# Editing a nanobody against an HhH-GPD domain-containing protein

The target, an HhH-GPD domain-containing protein from Glycine subgen. Soja (possibly a single domain of it): MSLLALLQDDKLEQESPEPVLDGLVRTVLSQNTTEANSQKAFASLKSSFPSWEHVLCAESKDVENVIRCGGLAPTKASCIKNVLRCLRERRGELCLEYLRDLSIDEIKAEISLVPKW

The starting nanobody: QVQLVESGGGLVQAGGSLRLSCAASGFTFSDYSSWWYRQAPGKEREWVAAISSSGSEIWYADSVKGRFTISRDNAKNTVYLQMNSLKPEDTAVYYCNVDKYRGYGLRDSYWGQGTQVTVSA

This is the structural model for those sequences.
């Protein structure tokens, strides 16, 4: 549901300035915290890791330390890494841009295969 | 002081195998994740495989999955890339990279000089 809600809120028919995967990670970081703190956590994550592959390959504790200002850092770090693992295993790349070209029904089918969130 | 030295490249016929090595010195290798990248002439550098510092996370680019195997031996400060079923499309300079998050937005990242792999048809 969170991925579908993100894609619907982002108006998939419209150009978006940021990648879909970035938006999904923002959504994870926004849970149970303020917008200001989630924005700081996301900025910290992007500045600390050069790519999502680096986040995937990092020790979970390092990801936790980077996002700590957003609260629930162990849970959020685990969630982010699980999403990245699932995407790598299913798609062979850490990219969700292909979702912009799918119909709503196709997106629903696609997200039914993502780990719980 | 910090050194990463790749070896094991060369010329091989399609379908053949090569094993690349990257020997590290001058830093605590076991703290770093290790990466292989490659760059074909006229193309952007692309990652090929990654292994976490402990070896618990291993990931491959889709184009090499099932054919290449990354491994590491922290006692020997070395990361390896076993390349099987080589194709002409695998022809590139292969680069070893190590990477460590140091905290407070700082990262250590070191690169080797590269080793040429050429796969003839």
């Amino acid at each position: 549901m969170s991925l579908l809600a993100l894609l619907q809120d982002d108006k998939l028919e419209q150009e978006s300035p940021e990648p879909v995967l970035d938006g999904l990670v923002r959504t994870v970081l926004s849970q149970n915290t303020t917008e200001a703190n989630s924005q700081k956590a996301f900025a910290s994550l992007k500045s600390s890791f050069p790519s999502w592959e680096h986040v995937l390959c990092a020790e979970s504790k390092d990801v936790e330390n980077v996002i700590r200002c957003g609260g629930l850092a162990p849970t959020k770090a685990s969630c982010i890494k699980n999403v990245l693992r699932c995407l790598r295993e299913r798609r062979g790349e850490l990219c969700l841009e292909y979702l912009r070209d799918l119909s709503i029904d196709e997106i629903k089918a696609e997200i039914s295969l993502v780990p719980k969130w | 002081q910090v050194q990463l030295v790749e070896s094991g490249g060369g010329l091989v016929q399609a379908g053949g195998s090569l094993r690349l090595s990257c020997a590290a010195s001058g830093f605590t290798f076991s703290d770093y994740s290790s990466w292989w990248y490659r760059q074909a002439p006229g193309k952007e550098r692309e990652w090929v495989a990654a292994i976490s510092s402990s070896g618990s996370e291993i990931w491959y680019a889709d184009s090499v999955k099932g054919r290449f195997t990354i491994s590491r031996d922290n006692a020997k400060n070395t990361v390896y890339l076993q390349m099987n079923s080589l194709k002409p499309e695998d022809t590139a300079v292969y680069y070893c990279n190590v990477d460590k998050y140091r905290g407070y937005g700082l990262r250590d990242s070191y690169w080797g000089q590269g080793t040429q792999v050429t796969v003839s048809a």

The site is a largely helical surface with adjoining loops. At the start, the binder's Trp35 and Trp47 rest against the target's Glu53–Cys57 stretch, CDR2 reaches Glu59 and the Lys81–Glu89 helix, and CDR3 lies near the target's Ser48, Phe49 and Pro50. Numbering runs sequentially along each chain and follows no antibody scheme.

Every structure here is modelled, and each effect on binding is a computed judgement of that interface, not a measurement.

## Candidate 1

Q: What does G55S do at a CDR2 glycine with no steady target contact?

A: The predicted effect is positive, and this becomes the running best. Ser55 makes no steady contact either, and the binder's Arg107 stops packing on the target's Ser48. The contacts do not explain the gain, though serine may make the loop less flexible.

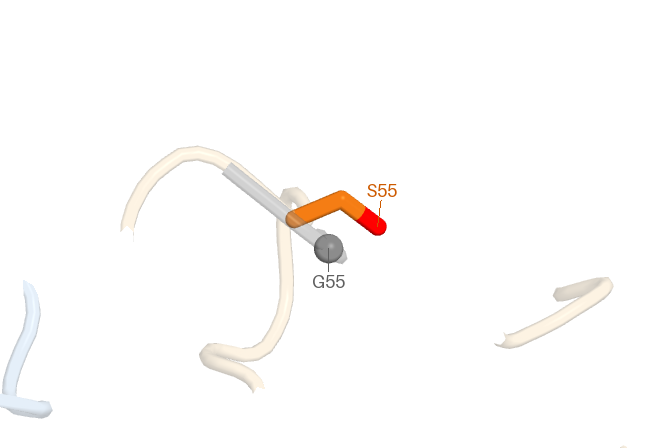
G55S, with no target residue close enough to draw; close-ups show old side chains in gray, new ones in orange and target residues in blue. Here and below, any dashes link polar atoms that lie close in one sampled model; the text counts only contacts that most of the models share.

## Candidate 2

Q: The binder's Ser53, in CDR2, hydrogen-bonds to the target's Glu59. What happens with S53G?

A: Predicted binding is essentially unchanged, so the running best stays. Gly53 bonds to Glu59 through its backbone, which may make up for the missing hydroxyl. Elsewhere, the binder's Tyr37 gains a hydrogen bond to the target's His54, and its Tyr101 trades the target's Val66 for Ala58 and Asp62.

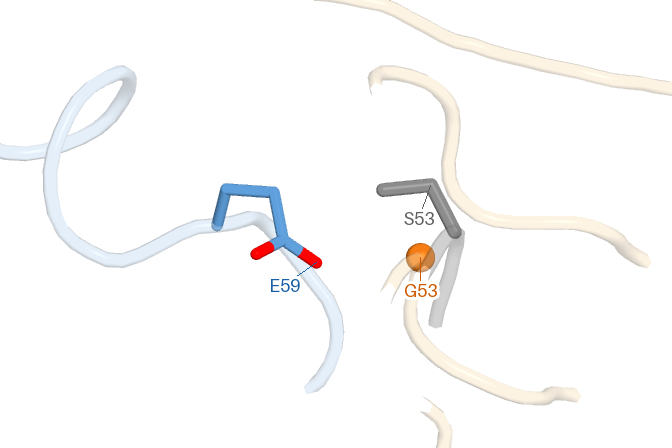
S53G beside the target's Glu59.

## Candidate 3

Q: How do S34A and Y101S fare together? Ser34 in CDR1 has no steady contact, while Tyr101 in CDR3 packs on the target's Ser48 and Val66.

A: The pair scores above the running best, and both edits carry forward. Ala34 still has no steady contact, and Ser101 packs on the target's Phe49. A small residue may let CDR3 settle closer there, but neither edit can be credited separately.

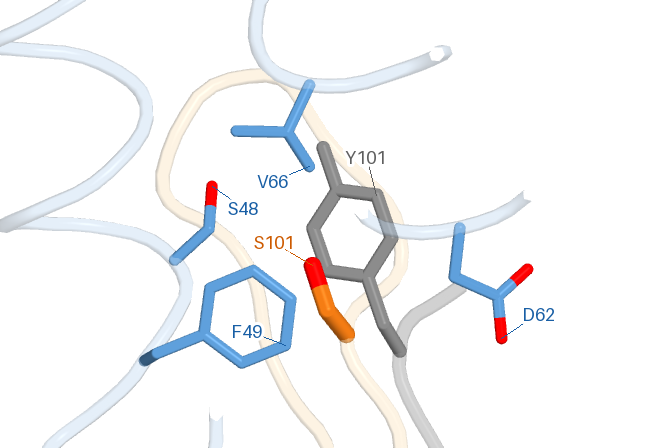
Y101S with the target's Ser48, Phe49, Asp62 and Val66.

## Candidate 4

Q: Ser52 in CDR2 packs on the target's Cys57 and hydrogen-bonds to Glu59, while Gly105 in CDR3 only grazes Ser47 and Ser48. What follows from S52G with G105L?

A: This candidate is predicted to bind more weakly and is dropped. Gly52 hardly reaches Cys57, and Leu105 remains peripheral. The binder's Ser54 loses its bonds to Glu59, and its Glu57 loses the salt bridge to the target's Lys81. New contacts, including a salt bridge from Lys100 to the target's Asp62, apparently fail to compensate. A loosened CDR2 is plausible, though either edit could be responsible.

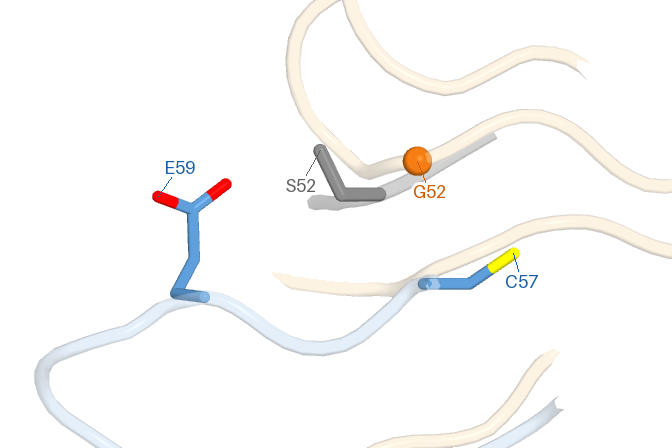
S52G with the target's Cys57 and Glu59.

## Candidate 5

Q: Arg107 in CDR3 packs on the target's Pro50. What is the effect of R107F?

A: Predicted binding is greatly improved, making this the running best. Phe107 packs on both Pro50 and His54. A flat aromatic ring probably suits these two target rings better than a flexible, charged chain does. CDR2 also adjusts, with Ser52 shifting its packing from the target's Cys57 to Glu59 and Ser53 adding a backbone bond to Glu59.

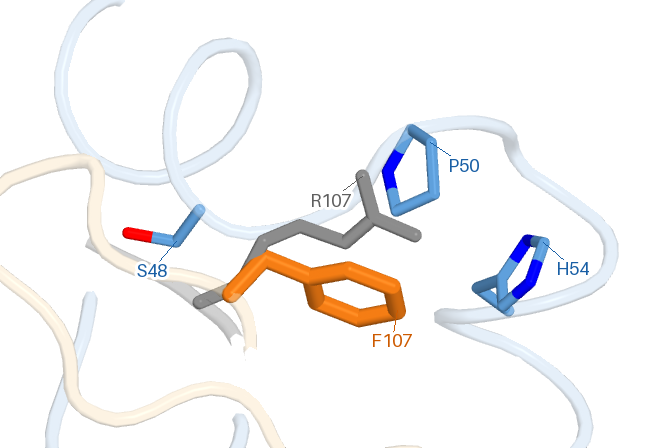
R107F with the target's Ser48, Pro50 and His54.

## Candidate 6

Q: The binder's Ser101 now hydrogen-bonds to the backbone of the target's Ser48 and packs on Ser48 and Phe49. What does S101H do?

A: It ranks far lower than the running best and is not kept. His101 packs on Ser48 and Val66, giving up both the hydrogen bond and Phe49. The ring seems too large to sit where the serine hydroxyl meets the target's backbone.

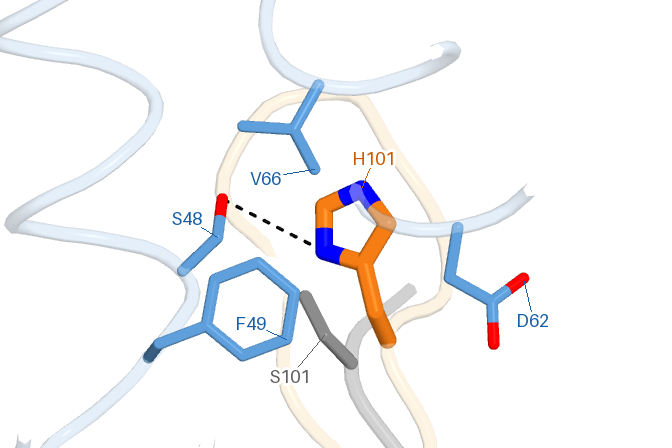
S101H with the target's Ser48, Phe49, Asp62 and Val66.

## Candidate 7

Q: In CDR3, Asp99 hydrogen-bonds to the target's His54, and Ser101 to the backbone of Ser48. How does D99W with S101K compare?

A: The predicted effect is strongly negative, so the running best stands. Trp99 packs on the target's Phe49, Pro50 and His54, while Lys101 lies against Ser48 and Val66. Both hydrogen bonds disappear, as does the binder's Ser52 contact with Glu59. Added bulk seems a poor substitute for these polar links, though this candidate cannot separate the edits.

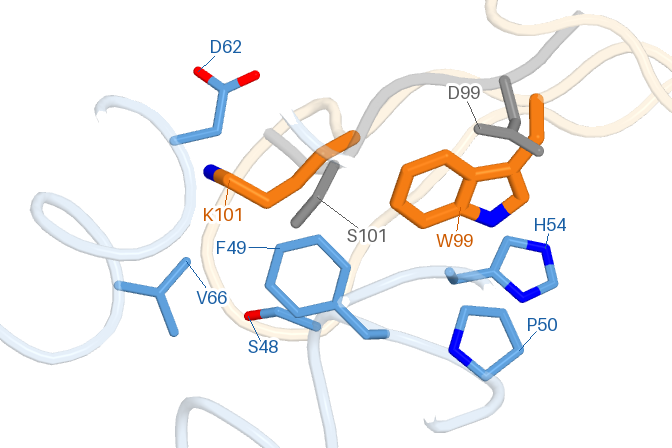
S101K and D99W with the target's Ser48, Phe49, Pro50, His54, Asp62 and Val66.

## Candidate 8

Q: Trp35 in CDR1 packs on the target's Glu53, His54 and Cys57, and Trp59 in CDR2 covers Leu56, Cys57, Arg85, Arg88 and Glu89. What comes of W35Y with W59M?

A: The candidate scores far below the running best and is discarded. The model cannot place it with confidence, so no new contacts can be described. The broad indole rings probably anchor the interface, but their separate contributions are unclear.

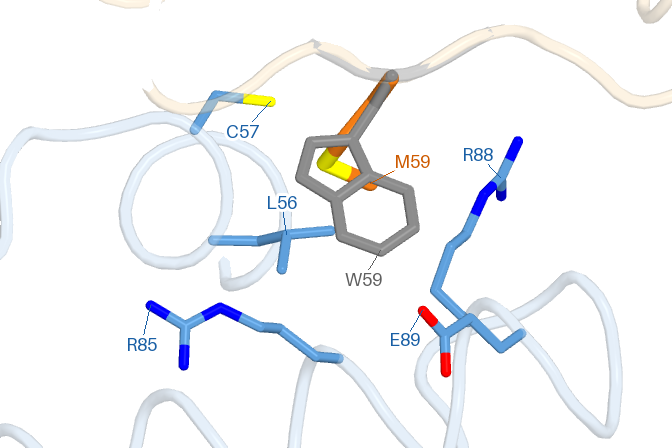
W59M, with the variant laid onto the earlier design's pose, near the target's Leu56, Cys57, Arg85, Arg88 and Glu89.

## Candidate 9

Q: What about S101T, at the CDR3 serine that touches the target's Ser48 and Phe49?

A: It ranks about level, and the running best keeps serine. Thr101 preserves the hydrogen bond to the Ser48 backbone and the packing on both residues. Threonine is also short and carries a hydroxyl, and its extra methyl group appears to be tolerated.

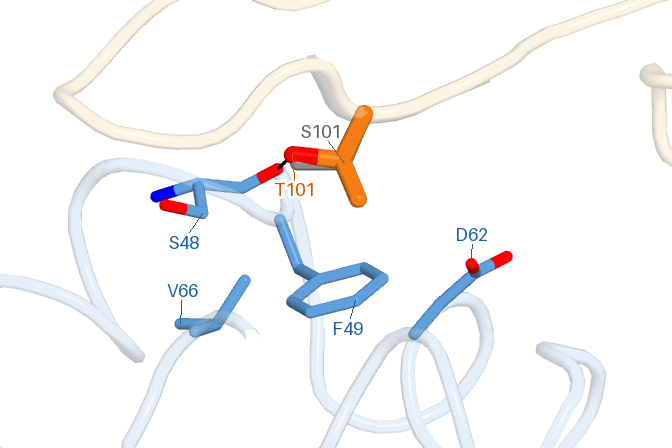
S101T with the target's Ser48, Phe49, Asp62 and Val66.

## Candidate 10

Q: How does S101W fare in place of that same serine and its bond to the target's Ser48 backbone?

A: Predicted binding is sharply reduced, and the edit is set aside. No reliable binding arrangement emerges. Tryptophan probably cannot fit where serine and threonine do, although without a dependable structure no particular clash can be identified.

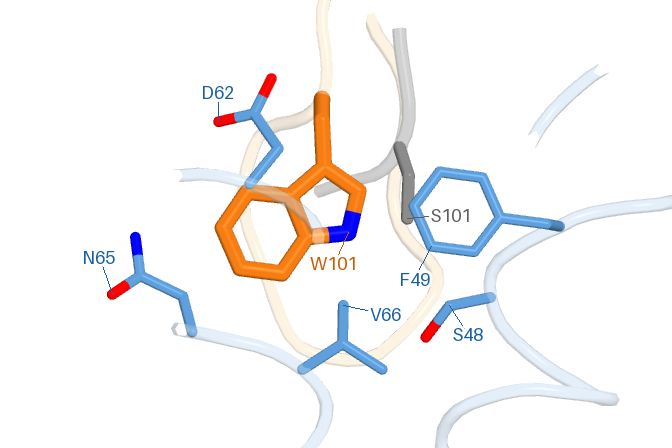
S101W with the target's Ser48, Phe49, Asp62, Asn65 and Val66.

## Candidate 11

Q: Ser53 in CDR2 bonds to the target's Glu59 through both backbone and side chain, while Tyr104 in CDR3 just brushes Ser48. What do S53T and Y104W change?

A: Together they are predicted to bind much more weakly, and neither is kept. Thr53 scarcely touches Glu59, Trp104 only skims the target's Ser47, and the binder's Phe107 comes off His54. Threonine's branch may disturb the loop around Glu59, but the tryptophan could also contribute.

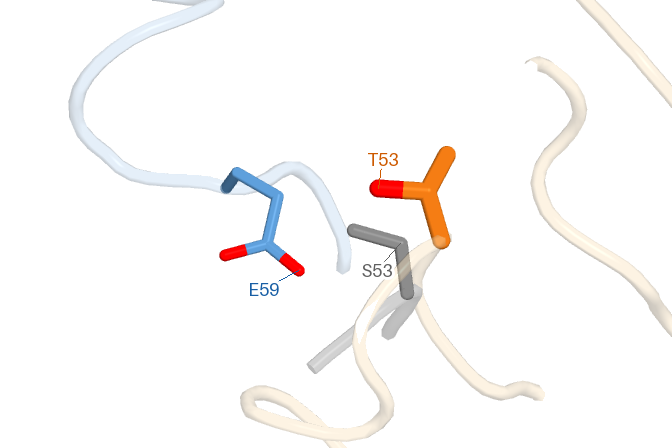
S53T beside the target's Glu59.

## Candidate 12

Q: What does D99W do alone, replacing the aspartate that hydrogen-bonds to the target's His54?

A: It ranks lower, leaving the running best in place. Trp99 packs on the target's Ser48, Phe49, Pro50 and His54 but forfeits the hydrogen bond. The binder's Trp47 also loses the target's Glu53, and Trp59 loses Cys57, so the ring may be displacing other contacts. The drop is smaller than in candidate 7, suggesting that Lys101 added a cost there.

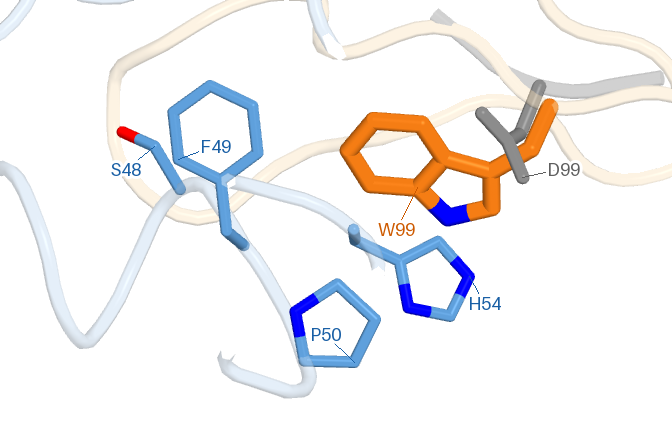
D99W with the target's Ser48, Phe49, Pro50 and His54.

## Candidate 13

Q: The binder's Trp59 spans the target's Leu56, Cys57, Arg85, Arg88 and Glu89. What results from W59V?

A: The predicted effect is heavily negative, and tryptophan stays. The binder shifts position, with Val59 touching the target's Glu53 and Cys57. The binder's Trp47 loses Arg88, and Ser52 loses its bond to Glu59. Valine is hydrophobic but probably too short to bridge the two target helices, and it offers no aromatic face to the arginines.

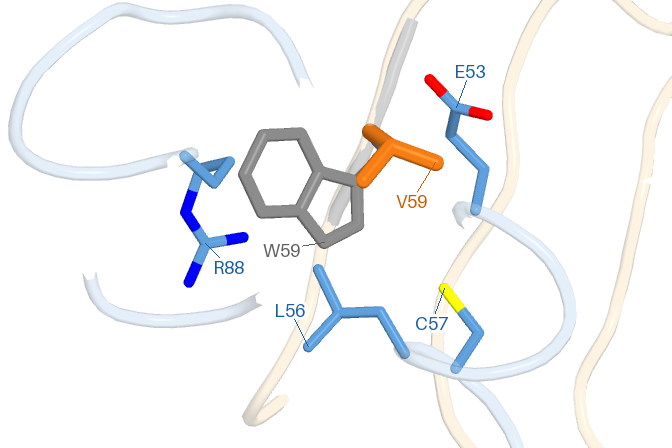
W59V, with the old binder laid onto the new pose, near the target's Glu53, Leu56, Cys57 and Arg88.

## Candidate 14

Q: How does D99L compare, given Asp99's hydrogen bond to the target's His54?

A: Predicted binding is reduced, so aspartate remains. Leucine is close to aspartate in shape and packs on the target's Pro50 and His54, but its side chain cannot hydrogen-bond. The binder's Ser101 also loses Ser48, which Gly105 and Phe107 contact instead. Together with D99W, this suggests that the polar link matters more than extra packing.

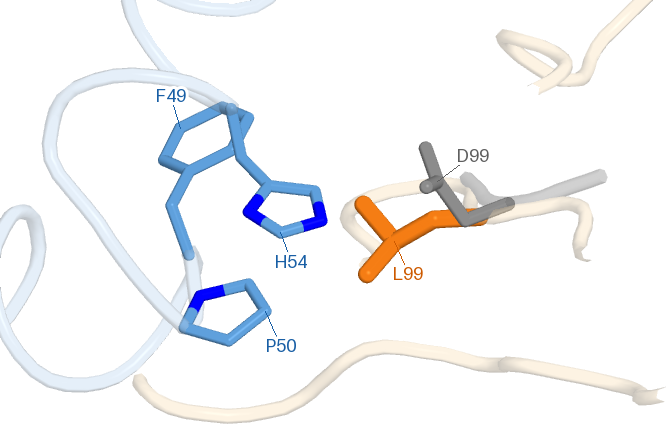
D99L with the target's Phe49, Pro50 and His54.

## Candidate 15

Q: What happens with S53K, at the CDR2 serine hydrogen-bonded to the target's Glu59?

A: It scores below the running best and is not adopted. Lys53 packs on Glu59 and forms a salt bridge with the target's Asp62, but the hydrogen bonds to Glu59 are gone. A flexible charge pair probably cannot replace that close fit, part of which even glycine retained.

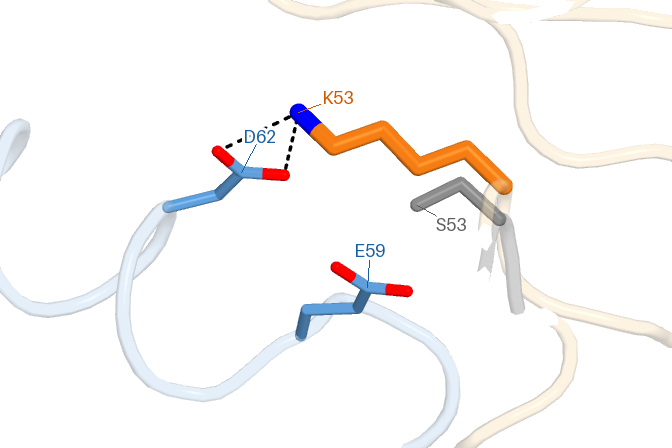
S53K with the target's Glu59 and Asp62.

## Candidate 16

Q: S101Y restores the starting tyrosine where serine contacts the target's Ser48 and Phe49. How does it fare?

A: It ranks far lower and is dropped, with no trustworthy placement on the target. Earlier designs accommodated Tyr101, so its fit may depend on the later edits, Ala34 and Phe107. In the present setting, every large residue tried here is disfavored.

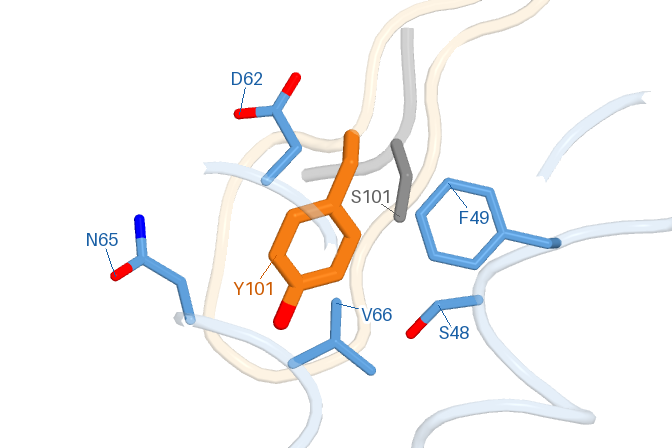
S101Y with the target's Ser48, Phe49, Asp62, Asn65 and Val66.

## The final design

The overall best is candidate 5, carrying S34A, G55S, Y101S and R107F: QVQLVESGGGLVQAGGSLRLSCAASGFTFSDYSAWWYRQAPGKEREWVAAISSSSSEIWYADSVKGRFTISRDNAKNTVYLQMNSLKPEDTAVYYCNVDKSRGYGLFDSYWGQGTQVTVSA

It is predicted to bind much more tightly than the starting nanobody, with moderate confidence in the modelled interface.

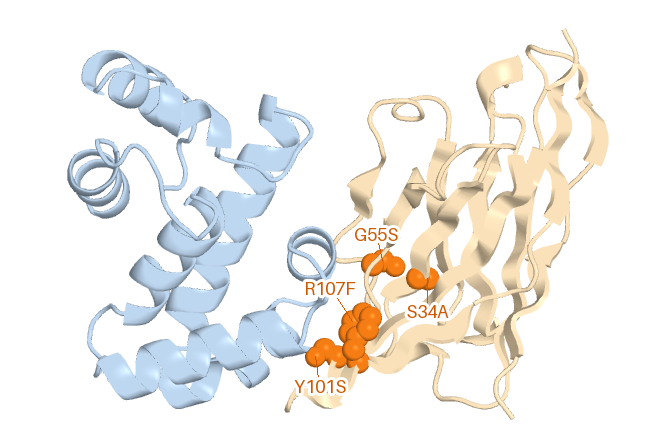
The final complex, with the target in pale blue, the binder in pale orange and side chains that differ from the start as orange spheres.

## What this target wants from a binder

The predictions favor broad aromatic side chains at the core: the binder's Trp59 across the target's Leu56, Cys57 and Arg85–Glu89 stretch, and Phe107 against Pro50 and His54. The binder's Trp35 and Trp47 also pack here, though neither was changed alone, and its Glu57 pairs with the target's Lys81 and Arg85.

Around that core, they favor short polar residues. The binder's Ser52, Ser53, Ser54 and Ser56 hydrogen-bond to the target's Glu59, Asp99 bonds to His54, and serine or threonine at 101 reaches the Ser48 backbone. Ser55 is favored without any steady contact.

The changes to avoid, by these predictions, are shrinking Trp59, putting a large residue at 101, making 99 hydrophobic and lengthening 53 to lysine. At these last positions, extra packing or a new salt bridge does not appear to repay the loss of a well-placed hydrogen bond.